# Shaping a nanobody against ribosomal RNA small subunit methyltransferase D

Our target is ribosomal RNA small subunit methyltransferase D, from Pseudomonadota.

Target sequence: MARAEGGQLRIIGGCWRGRRLPVPAGAHPGLRPTPDRVRETLFNWVAPTIAGSRVLDAFAGTGALGFEAASRGAAEVLLIEQVPALAAGLRAAAAQLQATALQVICADSLHWLARGPAQPFDLVMLDPPFGQGLLAPALAALSAGWLTAGGVVYLELGVQERLPPLPVGWRLQRDKRAGQVRYVLVANDACTGRGQAR

Starting nanobody, numbered sequentially along the chain: QVQLAESGGGLVQAGGSLRLSCAASGRTEELAIMGWFRQAPGKERDFVAGIILAIGYIYYADSVKGRFTITRDNYKNTLYLQMDSLKPEDTAVYYCKGNPRGNGNPGSNSVWGQGTLVTVSS

The predicted pose of the binder on its target:
């Protein structure tokens, strides 16, 4: 019964640094925690802007990305999780931390995005199950006003996957690999001319 | 500079069908999401169905799933809502919504049509 004990997710930085959250035991399709090193690298990349930001964790899973964003001072974090048992676990973890900036929606992320934006995000994190073709439609939807000017999108994909075409005016900023995971940061960079002055 | 115009509303008996049209004009190549909302008398505007245009990904509200179908004619820049098995609770003003590609701002990036009334009688 090794899976009955469950694992724990450690928050790396921010106001909950060192706190541990339960990770659901068992095999859910597509459930894989982002490695600590990759998560640390992402939040180093967004450190200048994360405080006070509005964040979407579109494929929340264990909540590793969304809880880290909230811990680092995001003003609002929305977690979308399709599997009801996982969404309930995320809500329980948020209650345990008294994470009032964090909300969980049990939904299919692409269905939710297809409604069109009500309020934009400064950071969107896309960590869907690999190989399911979900990144291209998510990026297409995000271009409809879901991302603020100067906002960024974080993507995880398998090393075998191609990066989907980026929306017009969006730029690849970071592209790294760790084992079988490729992780990238894409910016909605309206200020491309800033670099020309140097 | 996208404009939307709905048509096709009317009076129909329960169990009947209607097809709504949403003609898009102006800079229609900028549209990334389109969809349908409805507002029943005294109620707030509710989501009915939406489409992510670049990939044709469609989502329906649970209350209409299996009865309503989005289709589109890219040549005419027109989005359709086929409404079958209509019920009296489907009575509402139906609005077409478009969201162009672009940066999100507080407030609205949405473009709305004028609305078309659908009345479903018992």
């Amino acid at each position: 019964m090794a899976r009955a004990e469950g694992g724990q997710l450690r928050i790396i930085g921010g106001c909950w640094r060192g706190r541990r959250l339960p990770v659901p035991a068992g095999a859910h399709p597509g459930l894989r925690p982002t490695p600590d090193r990759v998560r640390e690298t992402l939040f180093n990349w967004v450190a200048p802007t994360i405080a006070g930001s509005r964040v979407l964790d579109a494929f929340a899973g264990t909540g590793a990305l969304g809880f880290e964003a909230a811990s680092r001072g995001a003003a609002e974090v929305l977690l979308i999780e399709q599997v009801p048992a996982l969404a309930a676990g995320l809500r329980a973890a948020a209650a345990q931390l008294q994470a009032t900036a964090l909300q969980v929606i049990c939904a299919d992320s692409l269905h939710w995005l297809a409604r069109g934006p009500a309020q934009p995000f400064d950071l969107v994190m896309l960590d869907p199950p690999f190989g399911q073709g979900l990144l291209a439609p998510a990026l297409a939807a995000l271009s409809a006003g879901w991302l603020t000017a100067g906002g960024v999108v974080y993507l995880e994909l398998g090393v075998q996957e191609r990066l989907p075409p980026l929306p017009v005016g969006w730029r690849l900023q970071r592209d790294k690999r760790a084992g079988q995971v490729r992780y990238v940061l894409v910016a909605n960079d309206a200020c491309t001319g800033r670099g020309q002055a140097r | 500079q996208v404009q939307l115009a709905e048509s096709g509303g009317g009076l129909v008996q329960a169990g009947g069908s209607l097809r709504l049209s949403c003609a898009a004009s102006g800079r229609t190549e900028e549209l990334a999401i389109m969809g349908w909302f409805r507002q029943a008398p005294g109620k707030e505007r509710d989501f009915v169905a939406g489409i992510i245009l670049a990939i044709g990904y469609i989502y329906y509200a649970d209350s209409v799933k299996g009865r309503f179908t989005i289709t589109r004619d890219n040549y005419k820049n027109t989005l359709y809502l086929q409404m079958d098995s209509l019920k009296p609770e489907d009575t509402a003003v139906y609005y077409c919504k478009g969201n162009p590609r672009g940066n999100g701002n507080p407030g609205s990036n949405s473009v709305w049509g004028q609305g078309t009334l659908v009345t479903v009688s018992s």

Every structure and binding effect we discuss is a computed prediction that only experiments could confirm.

## CDR2 and the target helix around Ala114

We begin with Tyr59→His, in the binder's CDR2, and the result is a predicted gain. Tyrosine rests against target His111, while histidine touches both His111 and Arg115 on the same helix. Binder Ile52 also reaches target Leu113, and binder Lys97 hydrogen-bonds to the backbone of target Pro117, although binder Tyr57 loses its hydrogen bond to His111. The smaller ring may sit more comfortably along this helix. We carry His59 forward.

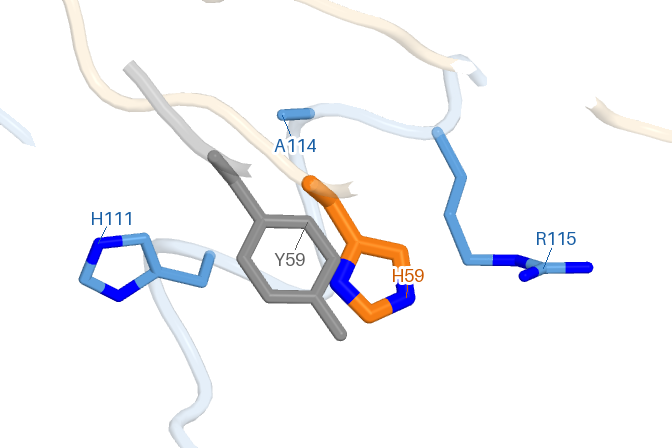
Tyr59→His, with the old side chain in gray, the new one in orange, and target His111, Ala114 and Arg115 in blue. Dashes in these pictures mark polar contacts in a single prediction; the text follows the consensus of the predictions, so the two can differ.

Staying in CDR2, we take Gly50→Ile, which is computed to be strongly unfavorable. Glycine only grazes target Ala114, and with isoleucine the nanobody has no reliably predicted position on the target. A plausible reading is that the helix passes too close to leave room for a branched side chain. We keep glycine.

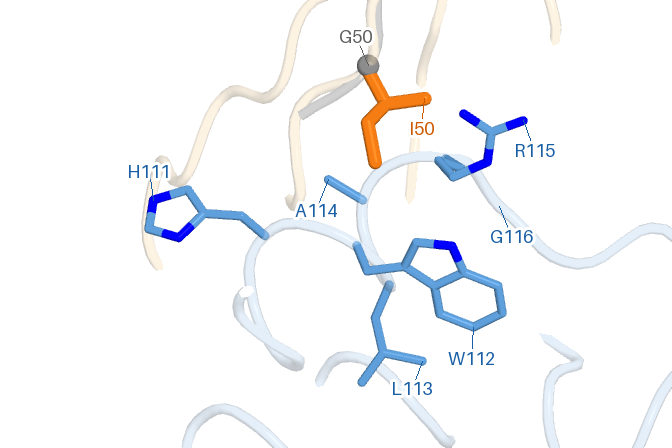
Gly50→Ile laid onto the earlier design's pose, beside target residues His111 through Gly116.

The next mutant, Ile58→Thr/Asn105→Gly, is computed to be favorable. Binder position 58, in CDR2, skims target His111 and Ala114 with either side chain, and position 105, in CDR3, has no lasting target contact before or after. What appears is a hydrogen bond between the backbones of binder Ile51 and target Ala114. The benefit may be indirect, through how the loops settle, and we cannot assign it to either replacement. Both join the best design so far.

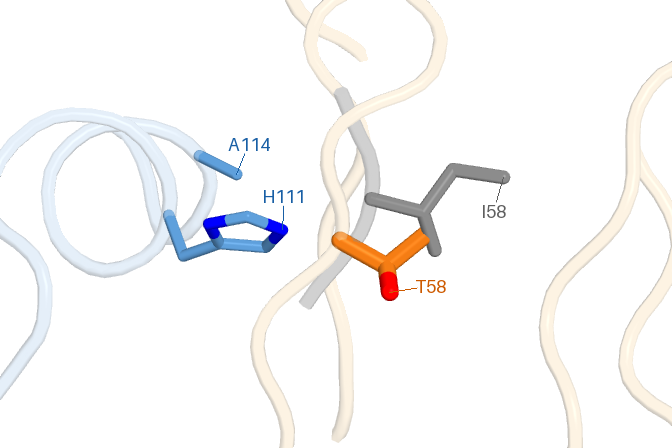
Ile58→Thr beside target His111 and Ala114.

With Thr58→Pro/Asn99→Thr we get a large predicted loss. The local contacts hardly change: binder Pro58 still skims the helix, and Thr99, in CDR3, lies against target Pro117 and Ala144 as asparagine does. Binder Ile51, however, loses its backbone bond to target Ala114. Proline restricts the backbone and lacks an amide hydrogen, so it might distort CDR2, but threonine could share the blame. We take neither.

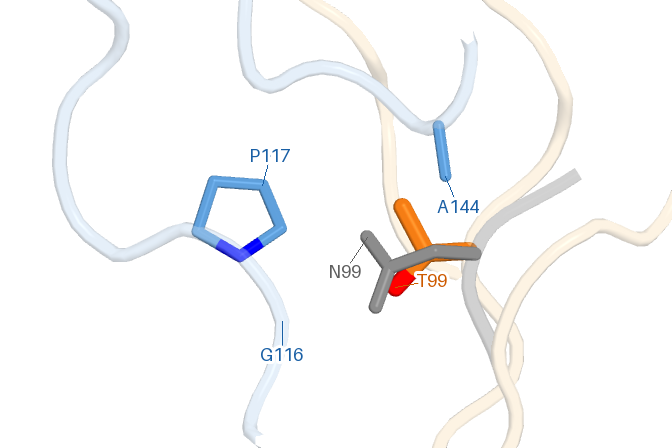
Asn99→Thr with target Gly116, Pro117 and Ala144.

Now consider His59→Tyr, a predicted loss against the best design so far. Histidine at this stage touches target His111, Trp112 and Arg115, whereas tyrosine meets Leu110, His111 and Ala114. The nanobody shifts, its framework Phe37 takes over from Phe47 against target Arg115, and its Ile51 loses the backbone bond. This again suggests that the smaller ring suits the helix, and histidine stays.

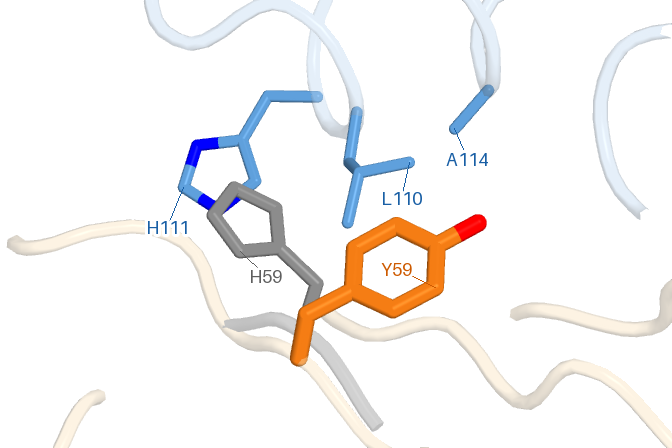
His59→Tyr near target Leu110, His111 and Ala114, with the old binder laid onto the new pose.

## CDR2, CDR3 and the surface around target Pro117 and Ala144

Asn99→Leu leaves predicted binding essentially unchanged. The binder's asparagine nestles against target Pro117 and Ala144, while leucine, similar in size but nonpolar, only brushes them and Gly116. Binder Ile51 and Lys97 both lose their hydrogen bonds to the target backbone. Notice, then, that those bonds can go without an evident cost. We stay with asparagine.

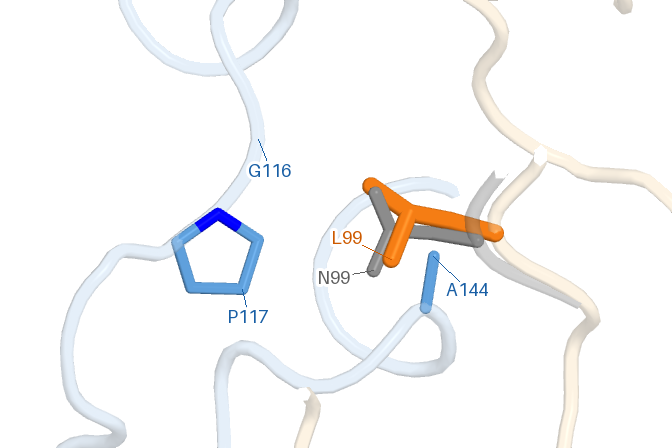
Asn99→Leu beside target Gly116, Pro117 and Ala144.

The mutant Gly50→Lys/Gly102→Arg gives a large predicted loss. Beforehand, binder Gly50 lies close to target Ala114, and Gly102, in CDR3, forms a backbone-to-backbone hydrogen bond with target Ser143. Afterwards there is no dependable pose to inspect. Long, charged side chains could crowd either of these close approaches, and we cannot separate their effects. Both glycines remain.

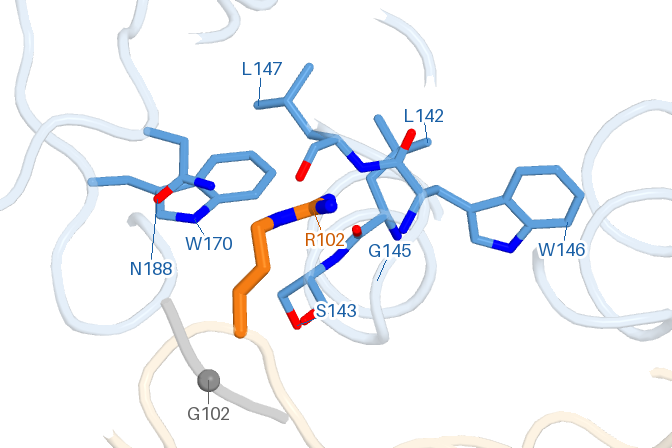
Gly102→Arg laid onto the earlier design's pose, among target residues including Ser143, Trp146, Leu147 and Trp170.

Back in CDR2, Ile51→Thr is computed to be about neutral. Threonine makes the same hydrogen bond to target Ala114 that isoleucine does. That bond uses only backbone atoms, which probably explains why a smaller, more polar side chain is tolerated. The best design so far keeps Ile51.

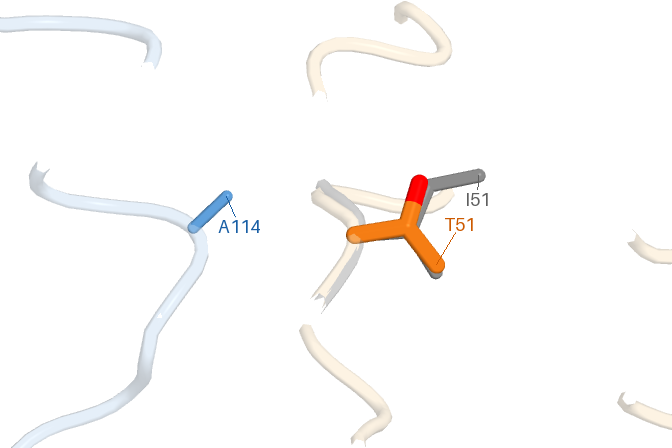
Ile51→Thr next to target Ala114.

One residue along, Ile52→Phe is computed to be unfavorable. Isoleucine spans two target helices, touching Leu113 and Ala114 on one and Ala141 on the other. Phenylalanine gives up Leu113 and adds target Pro137 and Ala140, while binder Ile55 loses Pro137 and binder Ile51 loses its backbone bond. The ring seems to win its contacts at its neighbors' expense, so we retain isoleucine.

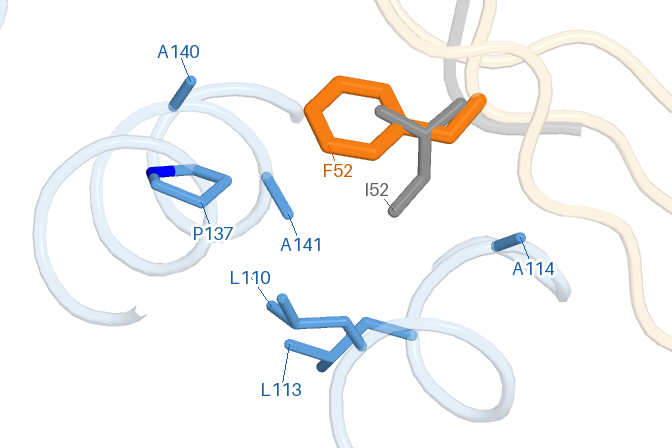
Ile52→Phe among target Leu110, Leu113, Ala114, Pro137, Ala140 and Ala141.

For His59→Tyr/Asn103→Tyr, the predicted loss is large. In CDR3, binder Asn103 touches target Ala190, whereas Tyr103 spreads over Thr148, Ala149, Asn188 and Asp189 and hydrogen-bonds to the backbones of Asn188 and Ala190. Yet the nanobody moves, and its Tyr59 holds only target His111, giving up Trp112 and Arg115. Tyr59 is already unfavorable alone, and the richer CDR3 contacts do not rescue it. We leave both replacements behind.

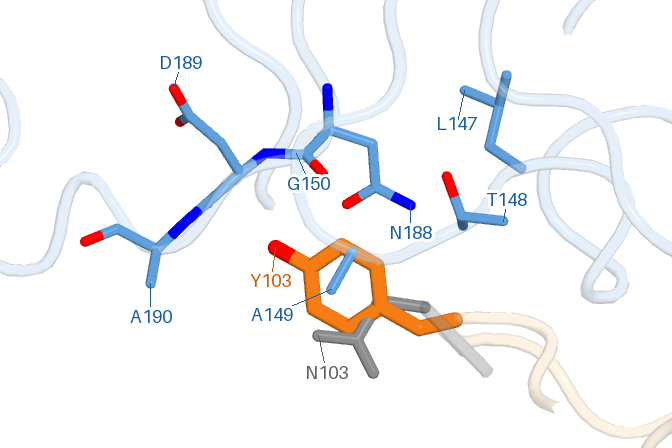
Asn103→Tyr near target Thr148, Ala149, Asn188, Asp189 and Ala190, with the old binder laid onto the new pose.

Asn99→Lys comes out as a predicted loss. Lysine keeps the contact with target Ala144 but lets go of Pro117, and the hydrogen bonds from binder Ile51 and Lys97 disappear. Leucine sheds the same bonds without penalty, so they cannot be the whole explanation. Perhaps a long, positively charged side chain is poorly suited to this largely nonpolar spot. Asn99 stays.

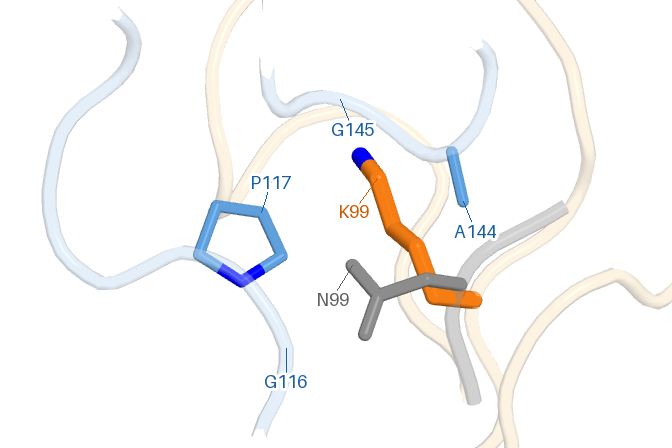
Asn99→Lys with target Gly116, Pro117, Ala144 and Gly145.

Next comes Gly50→Ala, computed to be strongly unfavorable. Alanine, like glycine, makes only glancing contact with target Ala114, but the nanobody repositions. Its Ile33 leaves target Gly116, its Ile52 leaves target Leu113, and its Ile51 loses the backbone bond. New hydrogen bonds from CDR3 do not compensate. We infer that even a methyl group disturbs the close fit against the helix, and we keep glycine.

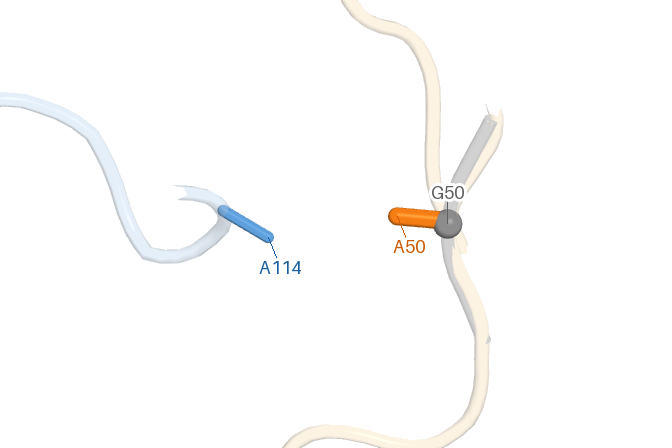
Gly50→Ala beside target Ala114, with the old binder laid onto the new pose.

## The CDR2 tip, the target's Pro137 helix and the CDR3 flank

At the tip of CDR2, Ile55→Tyr brings a large predicted gain. Isoleucine touches only target Pro137, while tyrosine covers Ala136, Pro137 and Ala140. Binder Tyr57 now reaches Pro137 too, and binder Arg101 meets target Ser143, although binder Ile52 loses target Leu113. Alanines and proline make a low, nonpolar surface, which a broad aromatic ring is probably well shaped to cover. Tyr55 enters the best design so far.

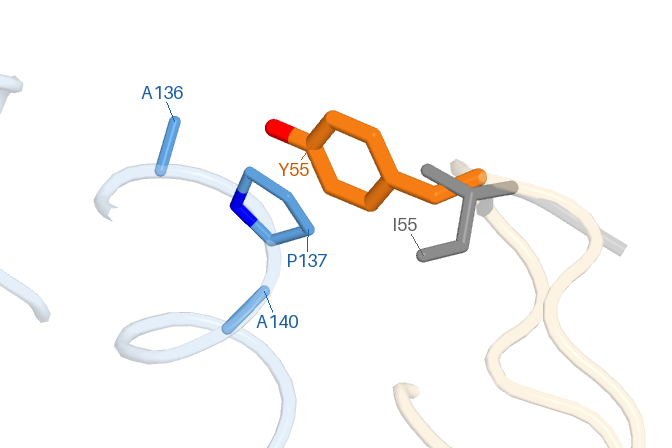
Ile55→Tyr against target Ala136, Pro137 and Ala140.

Tyr55→Ile/Pro100→Tyr is computed to be unfavorable. Binder position 55 retreats to target Pro137 alone. In CDR3, Tyr100 merely brushes target Ser143, Ala144 and Gly145, little more than proline does, and binder Ile51 and Thr58 lose their backbone hydrogen bonds to the target. Removing the ring at 55 could account for the result, leaving the effect of Tyr100 uncertain. Neither replacement is kept.

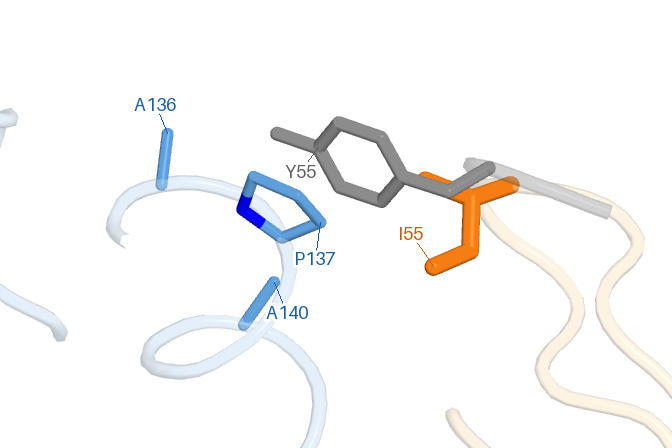
Tyr55→Ile beside target Ala136, Pro137 and Ala140.

Farther along CDR3, Gly107→Glu/Ser108→Pro makes no appreciable difference to the prediction. Neither binder position holds a persistent target contact before or after, which may be why an added charge and a stiffer backbone are tolerated together. The best design so far is unchanged.

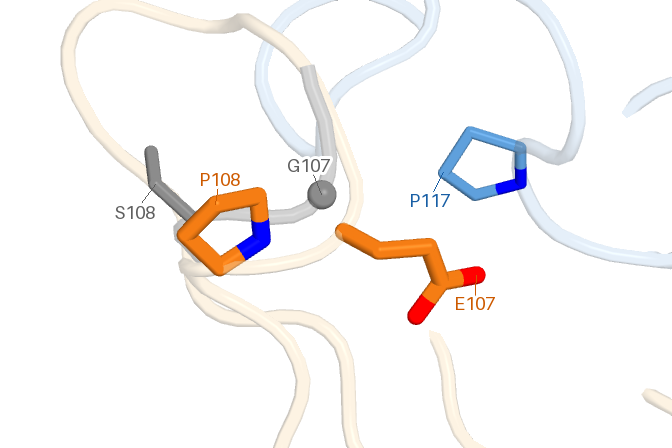
Gly107→Glu/Ser108→Pro, shown with target Pro117.

A large predicted loss follows from Gly50→Ser/Tyr55→Thr. Where glycine hardly touches target Ala114, serine presses against it and hydrogen-bonds to its backbone. Threonine keeps target Ala136 and Pro137 but loses Ala140. The nanobody shifts, and its Ile51 and Thr58 lose their backbone bonds. Crowding at 50 and reduced coverage at 55 may both contribute, though this mutant cannot tell them apart. We adopt neither.

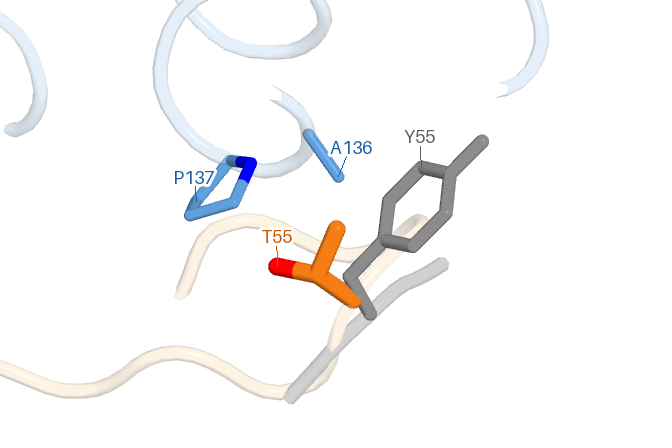
Tyr55→Thr near target Ala136 and Pro137, with the old binder laid onto the new pose.

## The whole interface

Our best design overall carries Ile55→Tyr/Ile58→Thr/Tyr59→His/Asn105→Gly, a large predicted gain over the start, and its interface is modelled with confidence.

Final nanobody: QVQLAESGGGLVQAGGSLRLSCAASGRTEELAIMGWFRQAPGKERDFVAGIILAYGYTHYADSVKGRFTITRDNYKNTLYLQMDSLKPEDTAVYYCKGNPRGNGGPGSNSVWGQGTLVTVSS

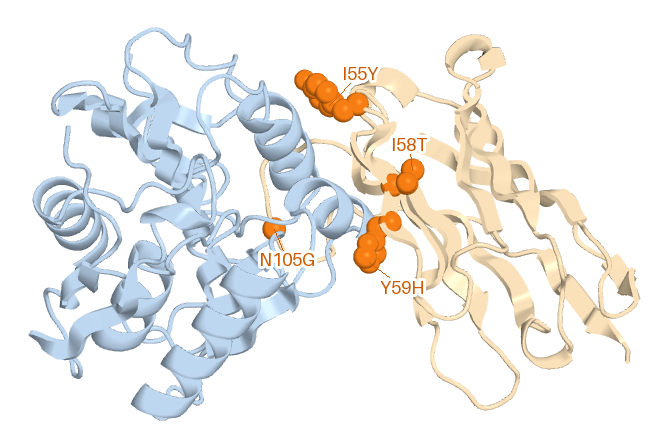
The final complex, with the target in pale blue, the binder in pale orange, and the side chains that differ from the start as orange spheres.

So what does this target want? The predictions favor a CDR2 that lies closely across two target helices. On the binder, that means tyrosine at 55 over target Ala136, Pro137 and Ala140, aliphatic isoleucine at 52 between the helices, histidine at 59 against target His111 through Arg115, and glycine at 50 beside target Ala114. Binder Thr58 and Gly105 are favored as a pair.

Around that core, binder Ile33, Phe47 and Tyr57 supply packing, and Lys97 and Gly102 supply hydrogen bonds, though none is varied alone. Binder position 99 accepts asparagine or leucine, and position 51, which bonds through its backbone, accepts isoleucine or threonine.

The predictions argue against adding a side chain at binder position 50, against phenylalanine at 52, tyrosine at 59 and lysine at 99, and, less certainly, against proline at 58. Above all, they favor new contacts that leave the nanobody seated where it is, with CDR2 close against the helices.